The surface we are looking at belongs to a putative sporulation-like protein from Clostridiaceae. It is a patch of strands and loops, including the end of the chain, where hydrophobic side chains lie among charged ones. Our binder is an antibody Fv. Every structure and change in binding here is a computer's prediction, and none has been observed in an experiment.

Here is the target: MIDMSFSLNDLKSMEVIDVSIGAKIGYISDYMIDTNTFRVLSIIVSYGKVSWFFKNNCLEIPWEKIMKIGLDVILVDGSNMDLLLE

And here is the starting design: VH: EVQLVESGGGLVKPGGSLRLSCAASGFTVSKKVMHWVRQTPEKRLEWVATIRRIGNETYFPDSVKGRFTISRDNAKNSLYLQMNSLRAEDTAVYYCARLPQYIPRLGIVQEDVWGQGTTVTVSS VL: DIVMTQTPLSLSVTPGQPASISCKSSQRLPEDDDDIEINWYLQKPGQSPQLLIYYVSHRASGVPDRFSGSGSGTDFTLKISRVEAEDVGVYYCMQDSSNLKTFGGGTKVEIK

Modelled complex:
Amino acid sequence: MIDMSFSLNDLKSMEVIDVSIGAKIGYISDYMIDTNTFRVLSIIVSYGKVSWFFKNNCLEIPWEKIMKIGLDVILVDGSNMDLLLE
Amino acid sequence: EVQLVESGGGLVKPGGSLRLSCAASGFTVSKKVMHWVRQTPEKRLEWVATIRRIGNETYFPDSVKGRFTISRDNAKNSLYLQMNSLRAEDTAVYYCARLPQYIPRLGIVQEDVWGQGTTVTVSS
Amino acid sequence: DIVMTQTPLSLSVTPGQPASISCKSSQRLPEDDDDIEINWYLQKPGQSPQLLIYYVSHRASGVPDRFSGSGSGTDFTLKISRVEAEDVGVYYCMQDSSNLKTFGGGTKVEIK
Repeated sequence: MIDMSFSLNDLKSMEVIDVSIGAKIGYISDYMIDTNTFRVLSIIVSYGKVSWFFKNNCLEIPWEKIMKIGLDVILVDGSNMDLLLE
Repeated sequence: EVQLVESGGGLVKPGGSLRLSCAASGFTVSKKVMHWVRQTPEKRLEWVATIRRIGNETYFPDSVKGRFTISRDNAKNSLYLQMNSLRAEDTAVYYCARLPQYIPRLGIVQEDVWGQGTTVTVSS
Repeated sequence: DIVMTQTPLSLSVTPGQPASISCKSSQRLPEDDDDIEINWYLQKPGQSPQLLIYYVSHRASGVPDRFSGSGSGTDFTLKISRVEAEDVGVYYCMQDSSNLKTFGGGTKVEIK
């Protein structure tokens, strides 16, 4: 419990897992930030084929759907989530 | 009930402009990737525009790039296609659509929704 | 742009007989864990297009199992095992492997 803070870049190396279906979604590719409050509103998770490069299949997951940030994984609750596909 | 209704079609001379509207009900346009697809008199289907949800990025085939723009008005829950420098080959029935998206390993399915279409005729 | 070529341009089929429609792409489409975005649409007379098959081989909700899709690389096929009167219309394949979408030219299916 000593290192309870992470850089945004550290989070990008973690697997994002939807616990409601027990499946890996992918990895964080970007963040949506509220420029008035400076809060992270959501994570953008790449779930598809990389990287051609400006055309990624991405899913936006609201920050409040994150259940836990571990050392290697980020657990999200994907149940009842509105489909925010790109 | 999910529905899309196009309007604004008509007869226009080559080189003219026309703006099509698409009113959505039963879902929120700002939360979806939206498209325009046209059907020529020869019954060919041609995709003509996409607007993505994040960043409002837009995509067009070479045949209309630079002449067409796509936009939306989230307050009116509506999608628009601005068509400039119209040519005879732009004559078609224009559909707005939310195209299907399926991600099997995430169990995600989004059904397609098409409007009834609005007819654009470009003729001198 | 990727060009999708459909053959035949039209079919006239006796009810109860099979039909097969070919769709060929001008470039090899990427294929990774069945992630080829080849869709098939049916447009019945007087109606808007509607999804029939997605990701090459998966039937959309409510589509009868007499419809099946297959293919890889550049060659894709839609089969109707037993054509019925309600299957009349124009069939289109579509690729969606990038930010660009391309439909085939269409195949008109009629009953003899």

Numbering runs sequentially along each chain, with no antibody scheme. Binder residues are marked heavy-chain or light-chain, and unmarked ones are the target's. Each mutant is built on the best design so far, the incumbent.

## Mutant 1: CDR-H3

We begin with arginine in place of both heavy-chain Gln101 and heavy-chain Gly107. The glutamine hydrogen-bonds to the target's Tyr47 and rests against Leu85, while the glycine has no lasting contact.

This mutant scores above the start and becomes the incumbent. Heavy-chain Arg101 keeps both contacts and adds a hydrogen bond to the Glu86 backbone, heavy-chain Arg107 lies against Ile21, and light-chain Asn99 meets Phe54. Longer reach probably helps, though we cannot divide the credit.

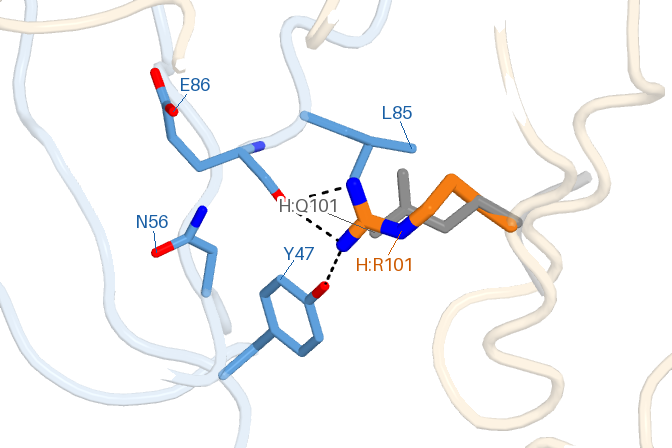
Arginine (orange) in place of heavy-chain Gln101 (gray), with the target's Tyr47, Leu85 and Glu86 in blue. Each close-up shows one of several predicted models, with close polar atoms joined by dashes; the text goes by what most predictions agree on, which may be fewer bonds.

## Mutant 2: An isomer in CDR-H2

Next comes leucine in place of heavy-chain Ile54, which touches Ile44 and Glu86 and bonds to the latter through its backbone.

Predicted affinity is essentially unchanged, so the incumbent stays. Leucine keeps those contacts and reaches Met32, while the light chain trades a contact on Phe54 for one on Phe53. Either isomer seems to suit this hydrophobic spot.

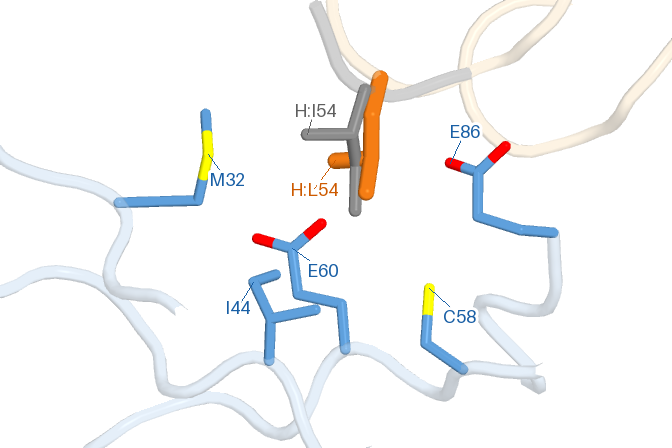
Leucine in place of heavy-chain Ile54, with Met32, Ile44 and Glu86.

## Mutant 3: Lysine and glutamine

Now take lysine in place of that same heavy-chain Ile54, and glutamine in place of heavy-chain Arg105, which hydrogen-bonds to the backbone of Lys24 and Tyr47.

The pair scores far below the incumbent, leaving no reliable structure to inspect. A charge beside Ile44 could be costly, and so could shortening the hydrogen-bond donor.

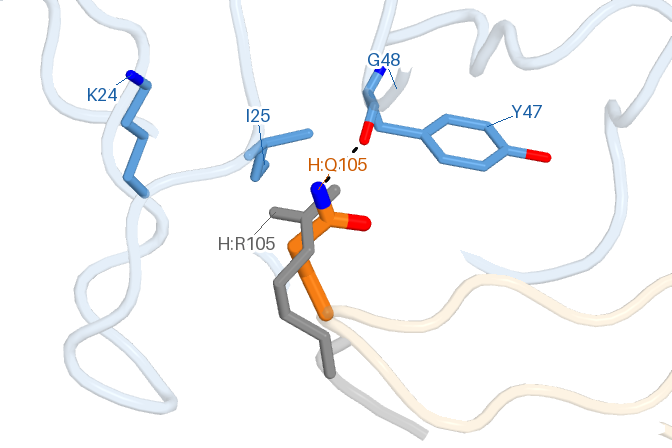
Glutamine in place of heavy-chain Arg105, with Lys24, Ile25 and Tyr47.

## Mutant 4: Arginine and methionine

At the same two contact points, we have arginine in place of heavy-chain Ile54 and methionine in place of heavy-chain Arg105.

Predicted affinity is far lower, and the binder's placement is again uncertain. Methionine's side chain cannot donate hydrogen bonds, and arginine brings charge to a hydrophobic site. Either may be responsible.

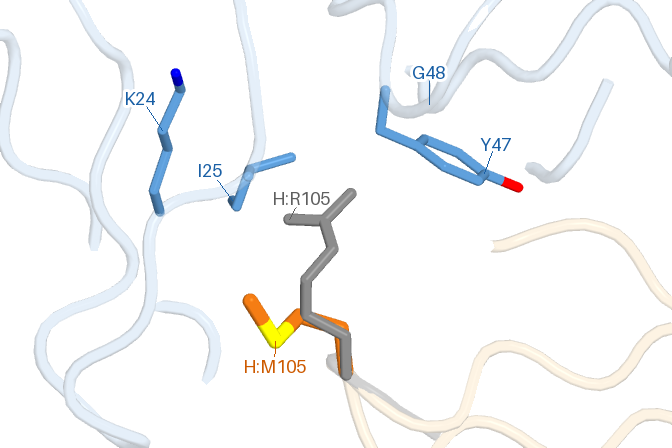
Methionine in place of heavy-chain Arg105, with Lys24, Ile25 and Tyr47.

## Mutant 5: Two aromatics

Here we have phenylalanine in place of heavy-chain Tyr59, which grazes Phe54, and tryptophan in place of light-chain Asn99, which leans on Phe54 and bonds to its backbone.

This scores about level with the incumbent and is set aside. Tryptophan lies along Lys55, which also gains a salt bridge and hydrogen bond from light-chain Asp96. Lost contacts with Phe54 and Asn56 may cancel those gains.

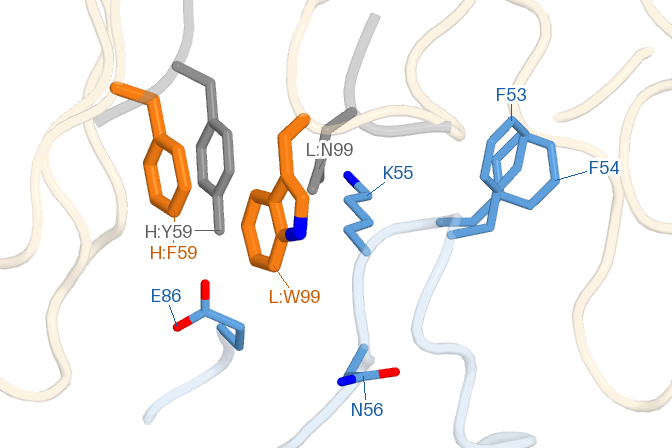
Tryptophan in place of light-chain Asn99 and phenylalanine in place of heavy-chain Tyr59, with Phe54 and Lys55.

## Mutant 6: Three loops

Leucine returns in place of heavy-chain Ile54, beside Ile44, with valine in place of heavy-chain Ile103, which touches Tyr47. We also have tyrosine in place of heavy-chain Gly55 and asparagine in place of light-chain Ser97, two positions without a stable contact.

Predicted affinity is higher, and all four mutations carry forward. Tyrosine rests against Asp30 and hydrogen-bonds to it, valine touches both Tyr47 and Leu85, and asparagine brushes Phe53 and Lys55. Some packing on Phe54, Asn56 and Glu60 is lost. Since leucine alone made no difference, the gain probably involves the others.

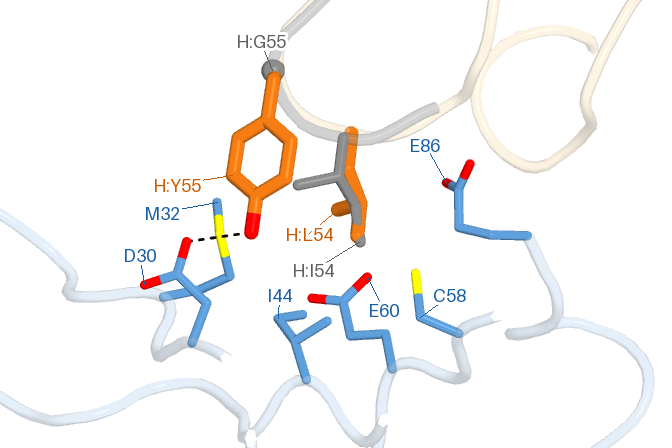
Leucine in place of heavy-chain Ile54 and tyrosine in place of heavy-chain Gly55, with Asp30, Met32 and Ile44.

## Mutant 7: CDR-L3

Consider glycine in place of light-chain Asp96, which holds Lys55 by a salt bridge and a backbone hydrogen bond.

It scores above the incumbent and replaces it. The salt bridge goes, the backbone bond survives, and heavy-chain Arg52 settles against Glu86. The contacts do not readily explain the gain, though glycine may let the loop adopt a more comfortable shape.

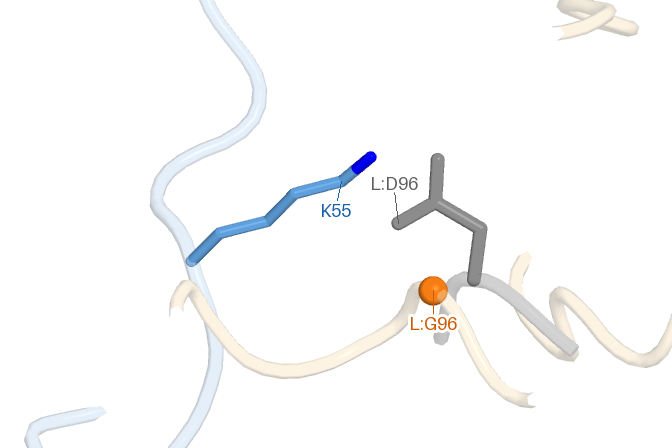
Glycine in place of light-chain Asp96, with Lys55.

## Mutant 8: CDR-H3 and CDR-L1

This one has glutamate in place of heavy-chain Arg101, the partner of Tyr47, Leu85 and Glu86, and serine in place of heavy-chain Leu106, which covers Ile25 and Tyr47. It adds asparagine in place of light-chain Pro30, which rests on Phe54, and lysine in place of light-chain Asp35, which skims Asn57.

Predicted affinity is much lower. Lysine reaches Tyr47, but the other new residues hardly meet the target, and heavy-chain Arg105 loses its bonds to Lys24 and Tyr47. Reduced hydrophobic packing and an acid near Glu86 are both plausible causes.

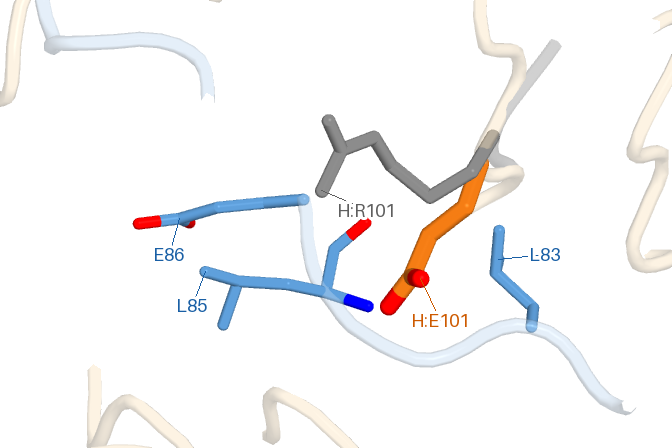
Glutamate in place of heavy-chain Arg101, with Leu85 and Glu86 and the old binder overlaid on the new pose.

## Mutant 9: CDR-H2 and CDR-H3

Now we see proline in place of heavy-chain Arg53, which forms salt bridges with Glu60 and Glu86, and glutamate in place of heavy-chain Tyr55, which contacts Asp30 and Met32. Beside Tyr47 come lysine in place of heavy-chain Arg101 and leucine in place of heavy-chain Val103.

The mutant scores far below the incumbent. The binder shifts, and light-chain packing on Phe54 loosens. Lysine and leucine preserve their predecessors' contacts, so suspicion falls on CDR-H2, where proline gives up the salt bridges and glutamate faces the like charge of Asp30.

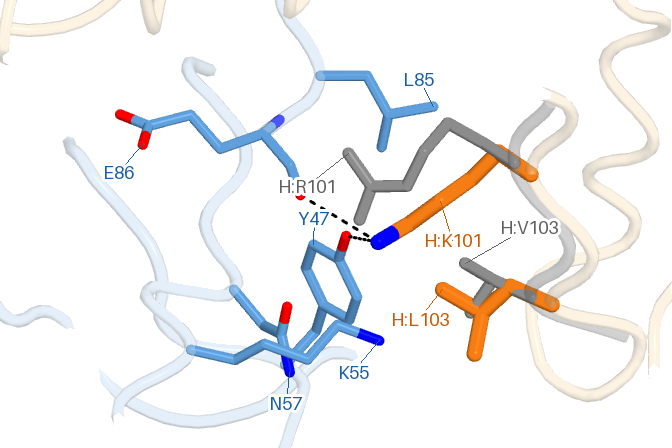
Lysine in place of heavy-chain Arg101 and leucine in place of heavy-chain Val103, with Tyr47, Leu85 and Glu86.

## Mutant 10: Two phenylalanines

What about phenylalanine in place of both heavy-chain Tyr55, the partner of Asp30, and light-chain Asn99, which now touches Lys55?

Predicted affinity is lower. The rings keep the packing on Met32 and Lys55, but the Asp30 hydrogen bond disappears, as does one from heavy-chain Arg52 to Asn56. The missing hydroxyl is a likely cause, though it is not tested alone.

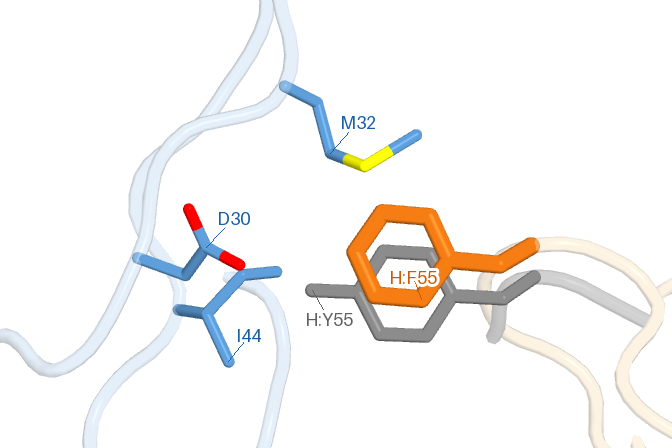
Phenylalanine in place of heavy-chain Tyr55, with Asp30 and Met32.

## Mutant 11: CDR-H2 and CDR-L3

Facing Ile44, Asp30 and Met32, we have isoleucine in place of heavy-chain Leu54 and glycine in place of heavy-chain Tyr55. With them come aspartate in place of light-chain Gly96 and tyrosine in place of light-chain Asn97. Both old light-chain residues bond to Lys55 through their backbones, and the asparagine touches Phe54.

This scores far below the incumbent. All four positions are left with faint contact or none. Three mutations undo parts of earlier gains, which may explain the drop, but the bulky tyrosine could also contribute.

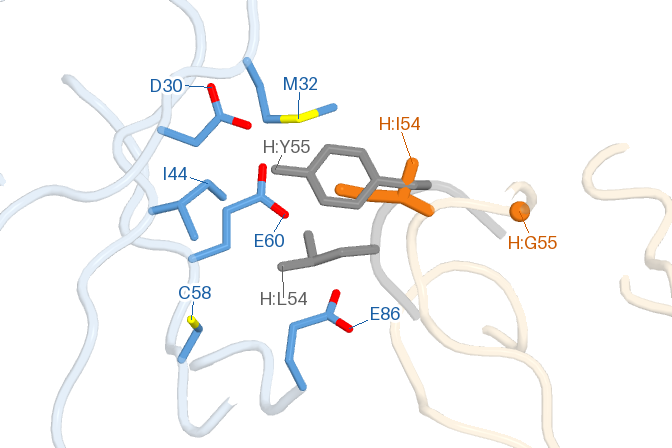
Isoleucine in place of heavy-chain Leu54 and glycine in place of heavy-chain Tyr55, with Asp30, Ile44 and Glu86.

## Mutant 12: Proline and a charge reversal

Take proline in place of heavy-chain Val103, which sits on Tyr47, and glutamate in place of light-chain Lys101, which lies near the like-charged Lys55.

Here predicted affinity is far lower. Glutamate forms a salt bridge with Lys55, but light-chain Glu37 loses its own, so one pairing simply replaces another. Proline touches Tyr47 and Leu85 yet may distort CDR-H3, since heavy-chain Arg105 lets go of Lys24.

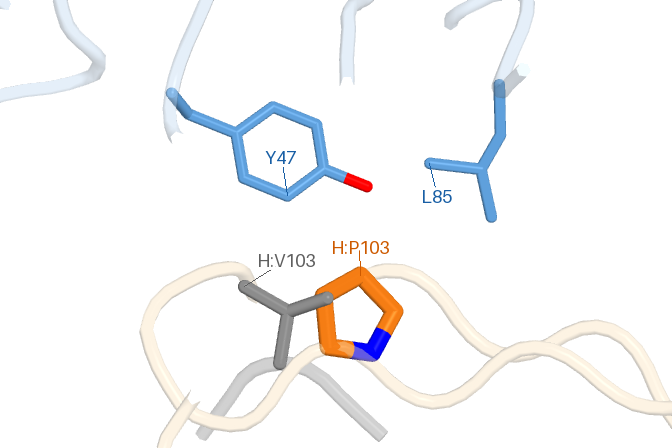
Proline in place of heavy-chain Val103, with Tyr47 and Leu85.

## Mutant 13: An amide in CDR-H1

We turn to asparagine in place of heavy-chain Lys31, which forms a salt bridge with Asp82 and touches Leu84.

The mutant roughly ties with the incumbent, which stays. Asparagine keeps only the Leu84 contact, suggesting that this salt bridge contributes little.

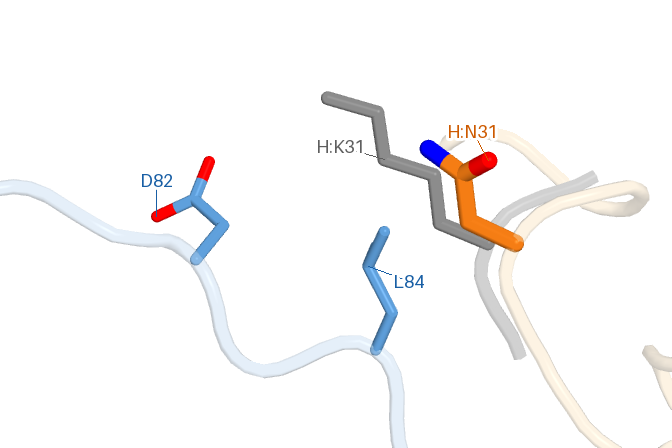
Asparagine in place of heavy-chain Lys31, with Asp82 and Leu84.

## Mutant 14: Arginine in CDR-H1

Beside the same Asp82 and Leu84, we now have arginine in place of heavy-chain Lys31.

Predicted affinity hardly moves, and lysine remains. Arginine keeps both contacts and adds packing on Asp82, so this position appears tolerant.

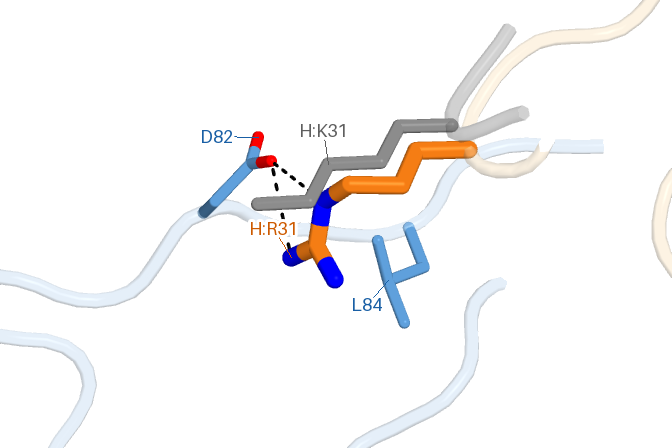
Arginine in place of heavy-chain Lys31, with Asp82 and Leu84.

## Mutant 15: Methionine in CDR-H2

Here is methionine in place of heavy-chain Arg52, which bonds to the Asn56 backbone and lies against Glu86 in a salt bridge.

It scores about the same and is not kept. Only the packing on Glu86 remains, perhaps sufficient because heavy-chain Arg53 also pairs with that acid.

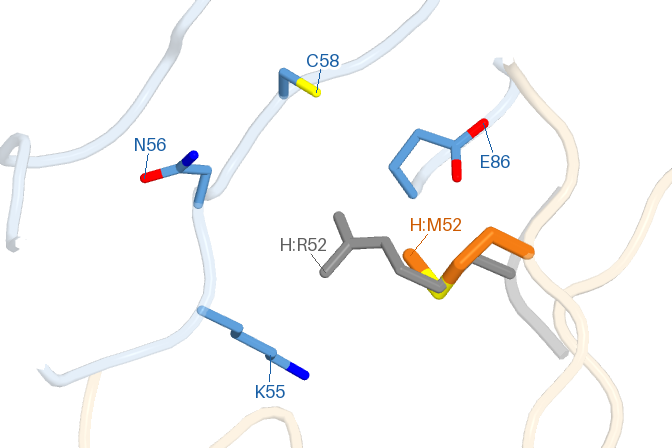
Methionine in place of heavy-chain Arg52, with Asn56 and Glu86.

## What this target wants

The best design is mutant 7, which also carries the mutations of mutants 1 and 6. Its predicted affinity is far higher than that of the start, and its interface is modelled with moderate confidence.

Here is its sequence: VH: EVQLVESGGGLVKPGGSLRLSCAASGFTVSKKVMHWVRQTPEKRLEWVATIRRLYNETYFPDSVKGRFTISRDNAKNSLYLQMNSLRAEDTAVYYCARLPRYVPRLRIVQEDVWGQGTTVTVSS VL: DIVMTQTPLSLSVTPGQPASISCKSSQRLPEDDDDIEINWYLQKPGQSPQLLIYYVSHRASGVPDRFSGSGSGTDFTLKISRVEAEDVGVYYCMQGNSNLKTFGGGTKVEIK

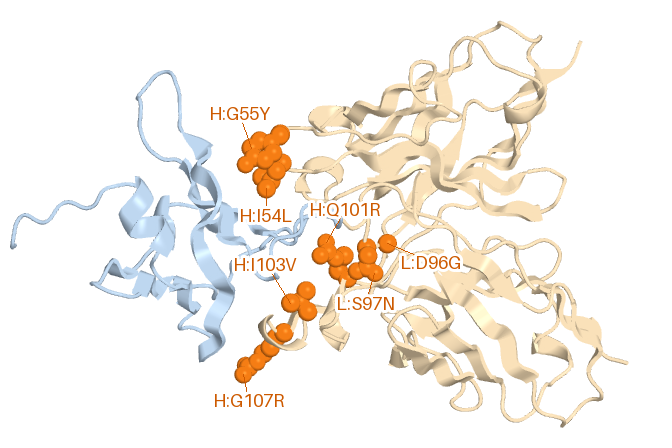
The final complex, with the target pale blue, the binder pale orange and side chains that differ from the start as orange spheres.

The predictions favor a CDR-H2 that matches a mixed acidic and hydrophobic patch. That means heavy-chain Arg53 for Glu60 and Glu86, leucine or isoleucine at heavy-chain 54 for Ile44, and heavy-chain Tyr55 for Asp30 and Met32. In CDR-H3 they favor long hydrogen-bond donors at heavy-chain 101 and 105, and aliphatic side chains at heavy-chain 103 and 106 around Tyr47. The loop holding Phe54 and Lys55 is best met by packing from light-chain Pro30 and backbone bonds from light-chain Gly96 and light-chain Asn97. Only the glycine's benefit is isolated, so most of this is inferred from grouped mutations.

With that caution, the predictions argue against positive charge at heavy-chain 54, acids at heavy-chain 55 and 101, and proline at heavy-chain 53 and 103. The salt bridges at heavy-chain 31 and 52 each appear dispensable. On this surface, the predictions favor preserving packing and backbone hydrogen bonds over collecting charge pairs.